The target was a 2OG-Fe(II) oxygenase from Sphingomonas.

Target sequence: MTGPLKRIPPYRVYRDFLPAGERAALLEWAIANEALFGAAGLGRAQKVDLTMRNSLNVRAKVAQPWRRVLRERFMAMLPEWTAAFGMAAFEVSVIEFDMIAYNDGAYYRRHSDLGPRNRHGGDPSLPGLPGDRLITAVYYFHNEPKGFEGGDLRLYPIARPGPRKAEAFADIPPEQNSLAVFPSWAPHEVLPVRCASGAFGDSRFAVNCWIRRARETPV

Starting nanobody, numbered sequentially along the chain: QVQLVESGGGLVQAGGSLRLSCAASGSGTYFLYMGWYRQAPGKQRELVAVINRNGRTEYADSVEGRSTISSDNAKNTVYLQLSSLKPEDTAVYYCNALLMDIGNPSDYEDYWGQGTQVTVSS

Co-folded model of the target and the binder:
């Protein structure tokens, strides 16, 4: 079957995405706020599942001034992304931002970004975030010199191959100051990270971003 | 050629303790997590405990408070101490590990041991 379900998802990569000063500010913020990072959870209960993922994300609700710069750039680029991914133009309800660190032995097994969290923000006791995730953007940054190995983003087709065929994929390395953009429906994983020092500042850092389409009110 | 070698199973009286161990063989392997599942007759395999390289652990409710999982990262070895054993802990215990090949880190996958019988008598 050669239909769109068997093709590698469309994606875009942008290098040198932020000015050097803004990239440095993100890194300084991450390192200064190590205490705010905790184990990343799964699903509505936010239960940590060590067999599925191992990473740290910012757990506390604190001011994150770097979000404004990313939001402004994403809004400007959105028409290019909707065209590239075959999406109709849409009204953005919210852009989620989640800063994540992958240190030694960190990974995230194959998933898409449309899971239960997408409907209710992951906490069933709280109102869900408005709208549905359509576009995922991942901004990569790290210390210099780079203190880790691995950590590629691997994108997969929706359809799994038959048992005798090798699975197609695309690997996107977490290059310094780069942005990877793809449809939120795309199956993907974060390949394992090795970080010999174990130092937090040597982590593979990223800001995961989800652009949500506003839901229309039923007539 | 990776193998998980389990040891420490056997017959024990209720209220007793056991220490299970599992080592991943094969040079150039790097565990991402290791842990234990169990399967009692007529039941589905269930997670018992897991530990990752950072020392974070997860336990099934049925053994929380009476089990301790630990690891020796340099040896790719995991240990499970079970105490206050009950007849309902009788099962085949399987070592499970997510292992990465250091020489080919994009090839990482789950491995399973052959299982070791734990029998708790009253």
């Amino acid at each position: 079957m050669t239909g769109p379900l068997k093709r590698i998802p469309p994606y875009r990569v942008y290098r040198d995405f932020l000015p050097a000063g803004e990239r440095a500010a993100l890194l300084e913020w991450a390192i200064a706020n190590e205490a705010l990072f905790g184990a990343a959870g799964l699903g509505r209960a936010q239960k940590v599942d060590l067999t599925m993922r191992n990473s740290l994300n910012v757990r506390a609700k604190v001011a994150q001034p770097w979000r404004r710069v990313l939001r402004e750039r994403f809004m400007a680029m959105l028409p290019e992304w909707t065209a590239a991914f075959g999406m109709a133009a849409f009204e953005v309800s919210v852009i989620e931002f989640d800063m994540i660190a992958y240190n030694d032995g960190a990974y995230y097994r194959r998933h898409s970004d449309l899971g239960p969290r997408n409907r209710h923000g992951g906490d069933p006791s709280l109102p869900g975030l408005p709208g549905d995730r359509l576009i995922t953007a991942v901004y990569y940054f790290h210390n210099e010199p780079k203190g880790f190995e691995g950590g590629d983003l691997r994108l997969y087709p929706i359809a799994r191959p038959g048992p005798r065929k090798a699975e197609a994929f695309a690997d996107i390395p977490p290059e310094q100051n780069s942005l990877a953009v793809f449809p939120s429906w795309a199956p993907h994983e974060v390949l394992p990270v090795r970080c010999a020092s174990g130092a937090f500042g040597d982590s593979r850092f990223a800001v995961n971003c989800w652009i949500r389409r506003a839901r229309e009110t039923p007539v | 050629q990776v193998q998980l070698v389990e040891s420490g199973g056997g017959l024990v009286q209720a209220g007793g303790s056991l220490r299970l161990s599992c080592a991943a063989s094969g040079s150039g392997t790097y565990f991402l997590y290791m842990g234990w599942y169990r399967q009692a007759p007529g039941k589905q395999r269930e997670l018992v405990a897991v530990i990752n390289r950072n020392g974070r652990t997860e336990y099934a409710d049925s053994v929380e408070g009476r089990s301790t999982i630990s690891s020796d990262n340099a040896k790719n070895t995991v240990y499970l101490q079970l105490s206050s054993l009950k007849p309902e802990d009788t099962a085949v215990y399987y070592c499970n590990a997510l292992l990465m090949d250091i020489g080919n880190p994009s090839d990482y996958e789950d491995y399973w041991g052959q299982g070791t019988q734990v029998t708790v008598s009253s």

All structures and binding outcomes described here were computed rather than measured.

## Step 1: Positions 30 and 53

After Tyr30→Ile/Arg53→Lys, predicted affinity stood about level with that of the starting design, which was retained. In the binder's CDR1, Tyr30 had hydrogen-bonded to target Asp104 and rested against Arg194; isoleucine made no lasting contact. In CDR2, Lys53 preserved the salt bridge to Asp104 and also touched Gly105. The backbone of binder Ile102 gained a hydrogen bond to target Arg194, perhaps offsetting the loss.

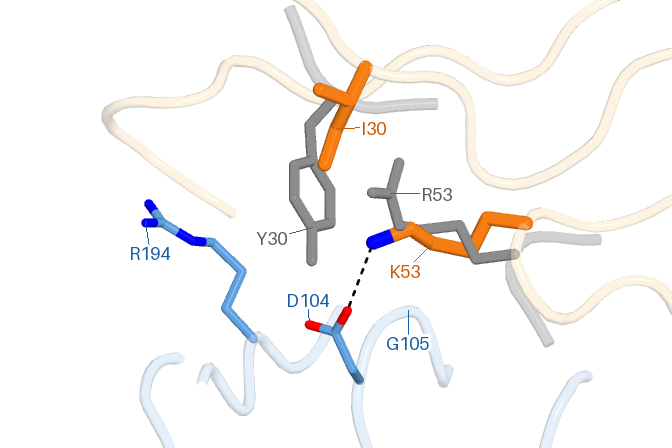
Arg53→Lys and Tyr30→Ile, with old side chains in gray, new ones in orange, and target Asp104, Gly105 and Arg194 in blue. The close-ups each come from a single predicted structure, whose polar contacts are dashed; the text follows the consensus of the predictions, so the two can differ.

## Step 2: Positions 54 and 108

The binder with Asn54→Asp/Tyr108→Arg was expected to bind far less avidly than the starting design, and could not be placed reliably. Binder Asn54 had hydrogen-bonded to the target's own Asn54 and the backbone of Asp104, so aspartate may have brought like charges together. In CDR3, Tyr108 had lain against target Glu189 and Pro192, hydrogen-bonding to the glutamate. Arginine might pair with that acid but lacks the ring.

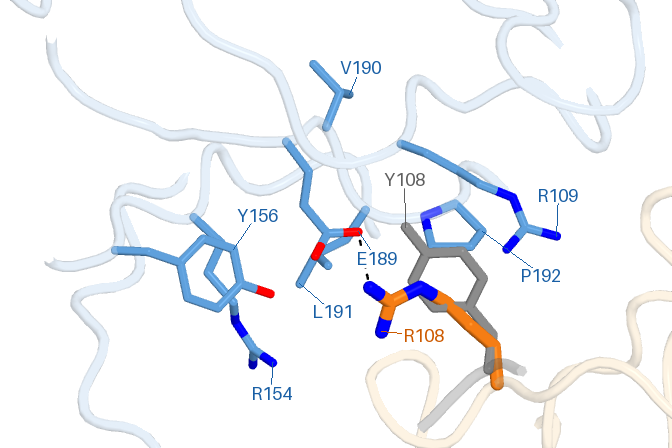
Tyr108→Arg near target Arg109, Glu189 and Pro192.

## Step 3: Positions 50 and 56

With Val50→Met/Arg56→Ile in CDR2, the complex was predicted to form about as readily as before, and the starting design stayed. Methionine kept valine's contact with target Leu50 and reached Thr51. Ile56 leaned on Leu50, whereas arginine had met Ala39. Binder Tyr33 and Asn52 also closed in on Leu50, but the added packing brought no clear benefit.

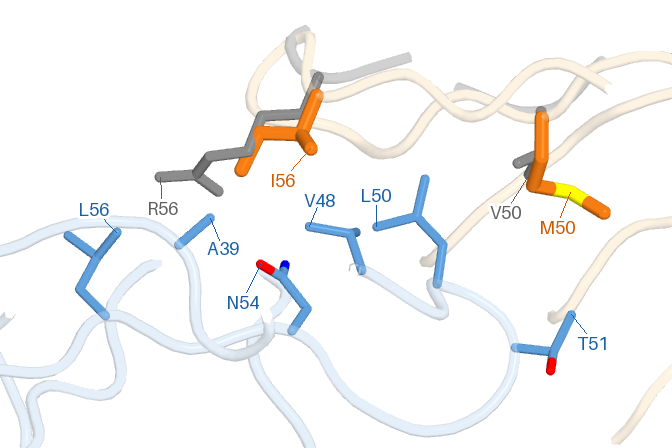
Arg56→Ile and Val50→Met near target Ala39, Leu50 and Thr51.

## Step 4: Positions 30, 32 and 98

The modelled interaction between the target and the Tyr30→Met/Leu32→Met/Leu98→Glu variant suffered greatly, leaving no dependable pose. Binder Leu32 had nestled against target Gly105, Tyr107 and Pro192, and Leu98 against Tyr107 and Arg109. Despite the nearby arginine, burying glutamate beside an aromatic ring could have been costly. Methionine at 30 also lacked tyrosine's hydroxyl for Asp104.

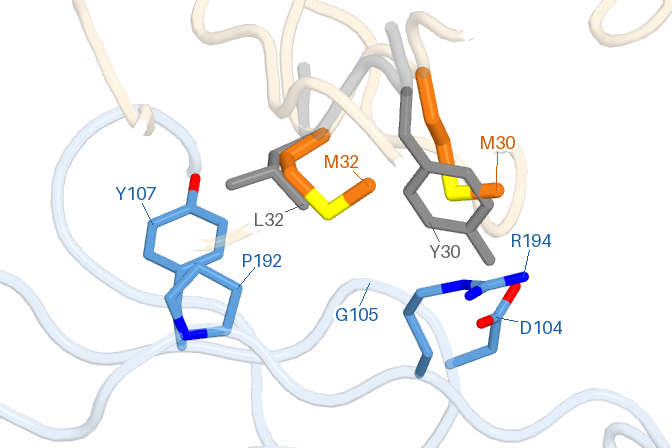
Leu32→Met and Tyr30→Met, laid onto the earlier design's pose, near target Asp104, Tyr107, Pro192 and Arg194.

## Step 5: Positions 32, 58, 108 and 110

Predicted affinity after Leu32→Gln/Glu58→Trp/Tyr108→Lys/Asp110→Pro fell far below that of the starting design, with no trustworthy binding geometry. The swaps made the binder's hydrophobic position 32 polar, removed the ring beside target Pro192 and eliminated Asp110's salt bridge to target Arg109. Any of these could have outweighed relief from removing Glu58, which had sat near the like-charged target Asp49.

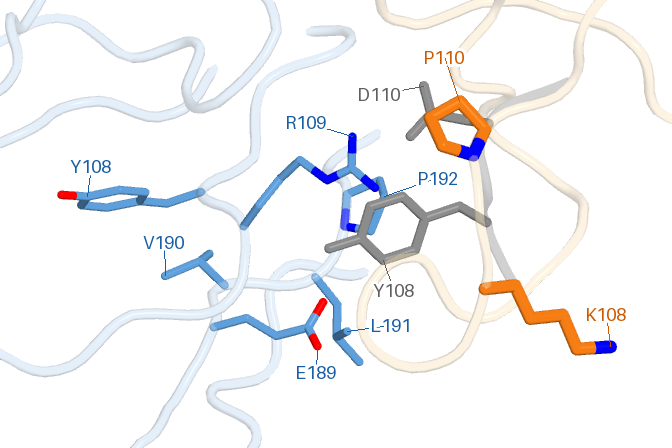
Tyr108→Lys and Asp110→Pro, laid onto the earlier design's pose, near target Arg109, Glu189 and Pro192.

## Step 6: Positions 50, 52, 58 and 109

The binder with Val50→Ile/Asn52→Thr/Glu58→Arg/Glu109→Gly was expected to bind more avidly than the starting design, and became the best design so far. Arg58 gave up glutamate's hydrogen bond to the backbone of target Leu50 but still lay against that residue, and the like-charge pairing with Asp49 was gone. Ile50 maintained contact with Leu50, while Thr52 traded a hydrogen bond to target Asn54 for packing on both residues. Position 109 made no persistent contact before or after.

Elsewhere in the binder, Tyr33 reached target Leu50, Arg56 hydrogen-bonded to the Ser55 backbone and Pro105 met Gly150, although Asn54 lost its bond to the Asp104 backbone. Charge relief and closer packing plausibly helped, but no swap was tested alone.

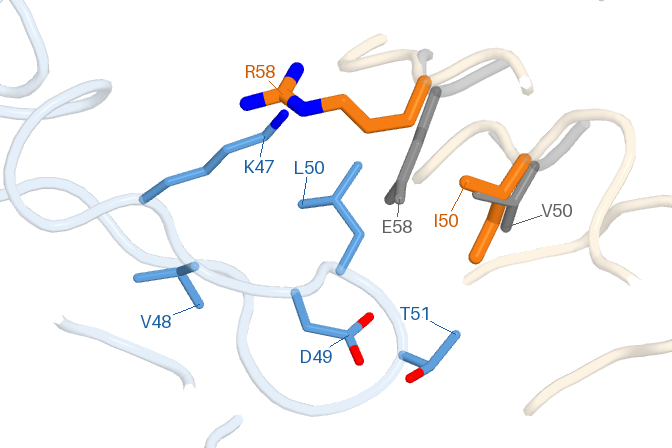
Glu58→Arg and Val50→Ile near target Val48, Asp49, Leu50 and Thr51.

## Step 7: Positions 33 and 54

With Tyr33→Glu/Asn54→His, the complex was predicted to form far less readily than with the best design so far, and its arrangement was uncertain. Binder Tyr33 had covered target Leu50, Thr51 and Tyr107 and hydrogen-bonded to Arg109. A carboxylate may have been poorly solvated in that pocket, and histidine may have disrupted the hydrogen bond between binder Asn54 and target Asn54.

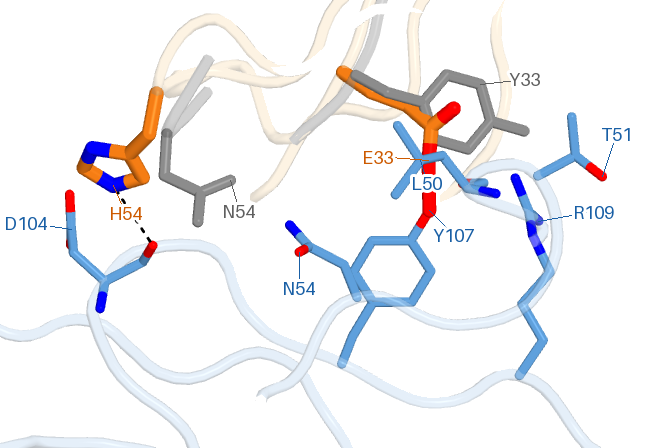
Tyr33→Glu and Asn54→His near target Leu50, Asn54, Tyr107 and Arg109.

## Step 8: Positions 33, 50, 104 and 106

The computed interaction with the Tyr33→Asp/Ile50→Val/Asn104→Asp/Ser106→Ala variant suffered severely against the best design so far, and no reliable pose emerged. Binder Asn104 had made no lasting contact, Ser106 had only grazed target Arg154 and Leu191, and valine at 50 had served in the starting design. Suspicion therefore fell on a second acid at 33, beside target Leu50 and Tyr107.

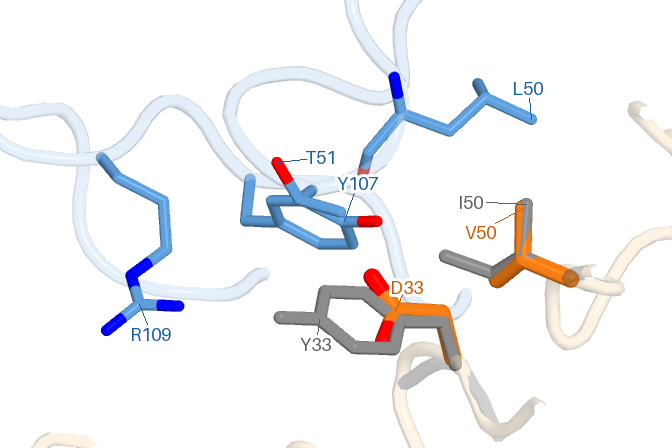
Tyr33→Asp and Ile50→Val, laid onto the earlier design's pose, near target Leu50, Thr51 and Tyr107.

## Step 9: Positions 29, 33 and 106

Predicted affinity after Thr29→Ile/Tyr33→Asn/Ser106→Ala stood far above that of the best design so far, and all three swaps were carried forward. Binder Asn33 relinquished tyrosine's bond to target Arg109 and its packing on Leu50 and Thr51. Instead it hydrogen-bonded to the Leu50 backbone and to Tyr107, still resting against the latter. Unlike a carboxylate, its neutral amide can both donate and accept hydrogen bonds. Position 29 remained without steady contact and 106 remained peripheral, making Asn33 the likeliest, though unproven, source of the gain.

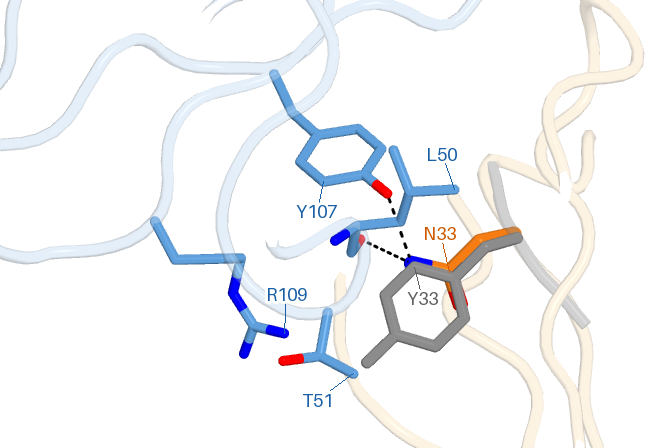
Tyr33→Asn near target Leu50, Thr51, Tyr107 and Arg109.

## Step 10: Positions 33, 52, 58 and 105

The binder with Asn33→Phe/Thr52→Asn/Arg58→Gln/Pro105→Val was expected to bind less avidly than the best design so far. Phe33 packed against target Leu50, Thr51 and Tyr107 but could not reproduce asparagine's hydrogen bonds. Asn52 and Gln58 exchanged packing for hydrogen bonds to target Asn54 and the Leu50 backbone, respectively, while Val105 stayed against Gly150. Binder Ile50 also lost touch with target Thr51, and Arg56 lost its bond to Ser55. The placement of hydrogen bonds seemed to matter more than simply having them.

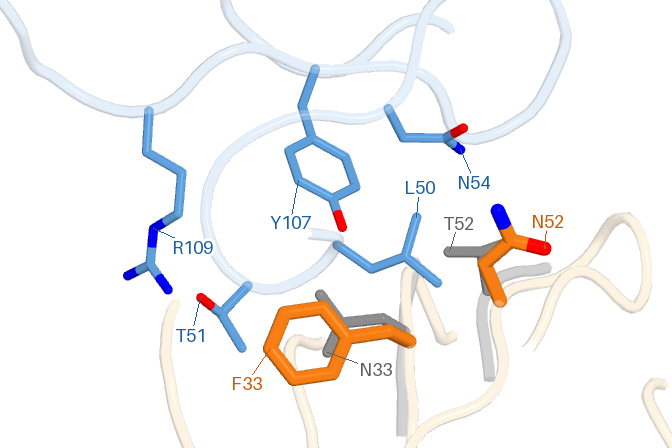
Asn33→Phe and Thr52→Asn near target Leu50, Thr51, Asn54 and Tyr107.

## Step 11: Positions 30, 32 and 98

With Tyr30→Trp/Leu32→Met/Leu98→Val, the complex was predicted to form far less readily than with the best design so far, and could not be modelled with confidence. All three side chains stayed hydrophobic, suggesting that shape mattered too. Tryptophan lacked the hydroxyl that had bonded to target Asp104, while flexible methionine and shorter valine may have fitted around target Tyr107 less snugly than the leucines.

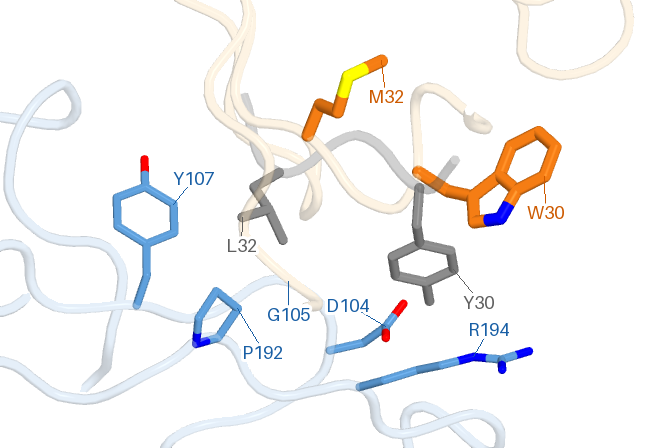
Tyr30→Trp and Leu32→Met, laid onto the earlier design's pose, near target Asp104, Tyr107, Pro192 and Arg194.

## Step 12: Positions 50, 58 and 105

The modelled interaction with the Ile50→Asp/Arg58→Phe/Pro105→Leu variant suffered greatly relative to the best design so far. Binder Ile50 and Arg58 had both pressed against target Leu50, whereas Asp50 and Phe58 merely brushed it; Asp50 also scarcely reached Thr51. An acid probably suited this nonpolar patch poorly. In CDR3, Leu105 met target Glu149 instead of Gly150, and losing proline may have loosened the loop.

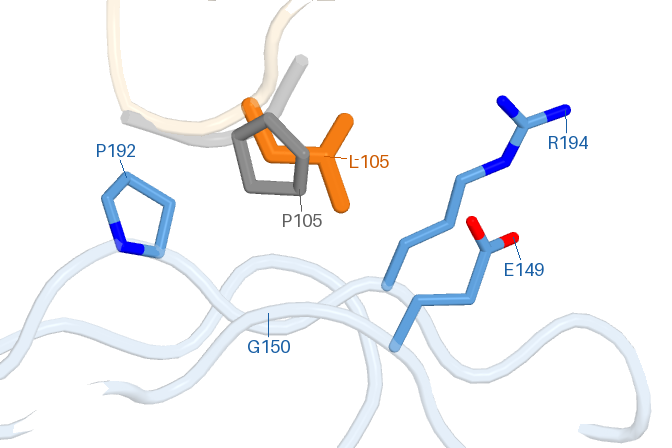
Pro105→Leu near target Glu149 and Gly150.

## Step 13: Positions 30, 33 and 50

Predicted affinity after Tyr30→Trp/Asn33→Pro/Ile50→Val stood far below that of the best design so far. Binder Trp30 kept contact with target Arg194 but not Asp104, and binder Arg53 lost its salt bridge to that aspartate. Pro33 touched target Tyr107 without hydrogen-bonding, and Val50 met Leu50 but not Thr51. A new bond from the binder's Ile102 backbone to target Arg194 apparently could not compensate.

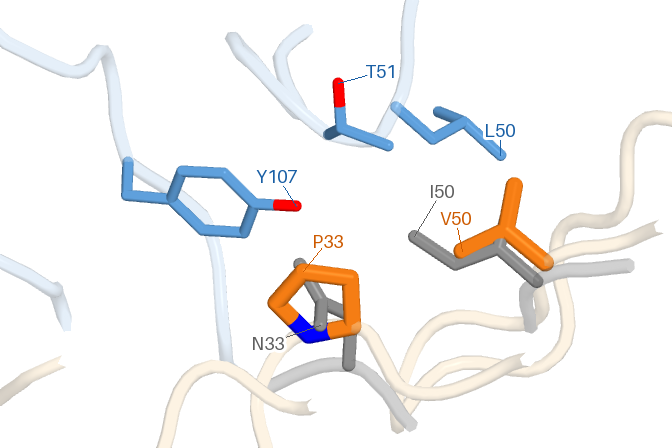
Asn33→Pro and Ile50→Val near target Leu50, Thr51 and Tyr107.

## Step 14: Positions 30, 102 and 105

The binder with Tyr30→His/Ile102→Val/Pro105→Asn was expected to bind far less avidly than the best design so far, and found no convincing pose. Binder Tyr30 and Ile102 had both lain against target Arg194, and shorter side chains may have left gaps there. Asparagine also replaced the rigid proline that had rested on target Gly150.

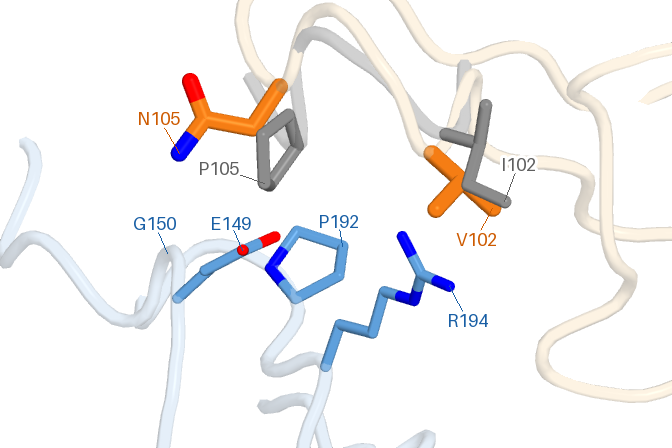
Pro105→Asn and Ile102→Val, laid onto the earlier design's pose, near target Gly150 and Arg194.

## Step 15: Positions 30, 52, 56 and 57

With Tyr30→Trp/Thr52→Lys/Arg56→Val/Thr57→Phe, the complex was predicted to form far less readily than with the best design so far, and its geometry was unresolved. Binder Arg56 had packed along target Ala39, Leu50 and Leu56 while hydrogen-bonding to Asn54 and the Ser55 backbone. Valine could not make those bonds, although isoleucine had been tolerated in step 3, before they formed. Lysine may have crowded Thr52's place beside target Leu50 and Asn54. Thr57 had been marginal, and Trp30 again removed the hydroxyl facing target Asp104.

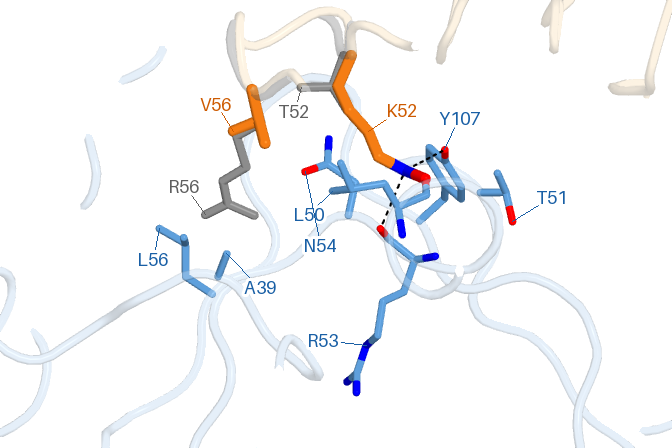
Thr52→Lys and Arg56→Val near target Ala39, Leu50, Asn54 and Leu56.

## Step 16: Positions 57 and 101

The computed interaction with the Thr57→Ile/Asp101→Asn variant benefited relative to the best design so far, and both swaps were kept. Binder position 57 only skimmed target Leu50 before and after, and position 101 in CDR3 held no steady contact either way. The contacts did not explain the gain.

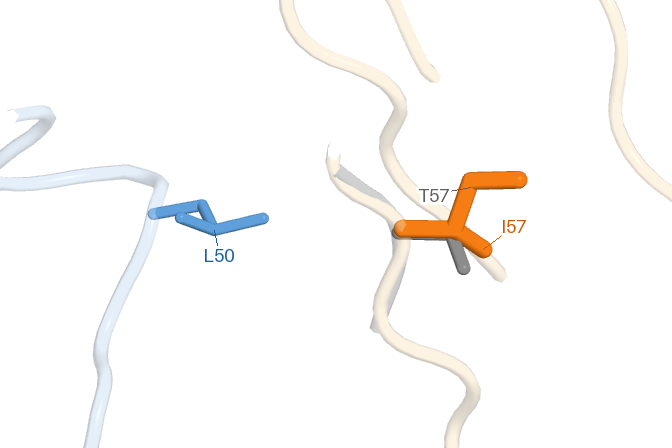
Thr57→Ile beside target Leu50.

## The resulting design

The best design overall combined the swaps of steps 6, 9 and 16. Its interface was modelled with confidence, and it was predicted to bind far better than the starting nanobody.

Final sequence: QVQLVESGGGLVQAGGSLRLSCAASGSGIYFLNMGWYRQAPGKQRELVAIITRNGRIRYADSVEGRSTISSDNAKNTVYLQLSSLKPEDTAVYYCNALLMNIGNPADYGDYWGQGTQVTVSS

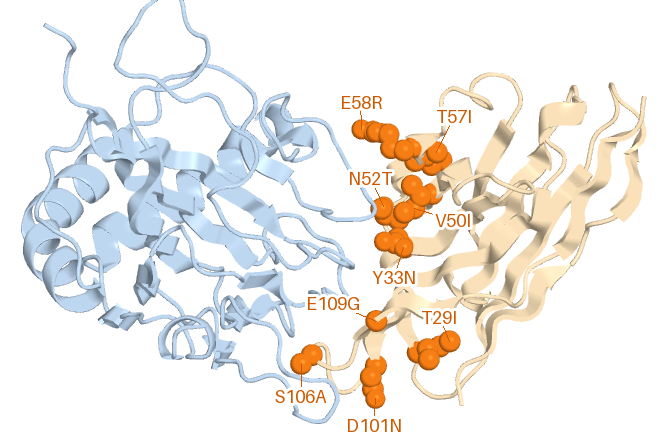
The final complex, with the target in pale blue, the binder in pale orange and side chains that differ from the start as orange spheres.

## What the predictions favored

Around the target's Leu50 loop, the predictions favored a neutral amide at binder position 33, bonding to the Leu50 backbone and Tyr107. They also favored nonpolar Ile50, compact Thr52, and arginines at 56 and 58 whose long side chains packed along the target.

Target Asp104 was met by binder Tyr30 and a positive charge at 53, and target Asn54 by a neutral asparagine at 54. Binder Leu32 and Leu98 flanked target Tyr107, Met100 covered Pro192 and Arg194, Ile102 met Arg194, and Pro105 rested on Gly150. Binder Tyr108 supplied a ring for Pro192 and a hydrogen bond for Glu189, while Asp110 paired with target Arg109.

The predictions disfavored variants with acids at binder positions 33, 50, 54 or 98, basic residues at 108, tryptophan at 30, or replacements for Leu32 or Pro105. Because swaps always came in groups, these preferences remained inferences about individual positions.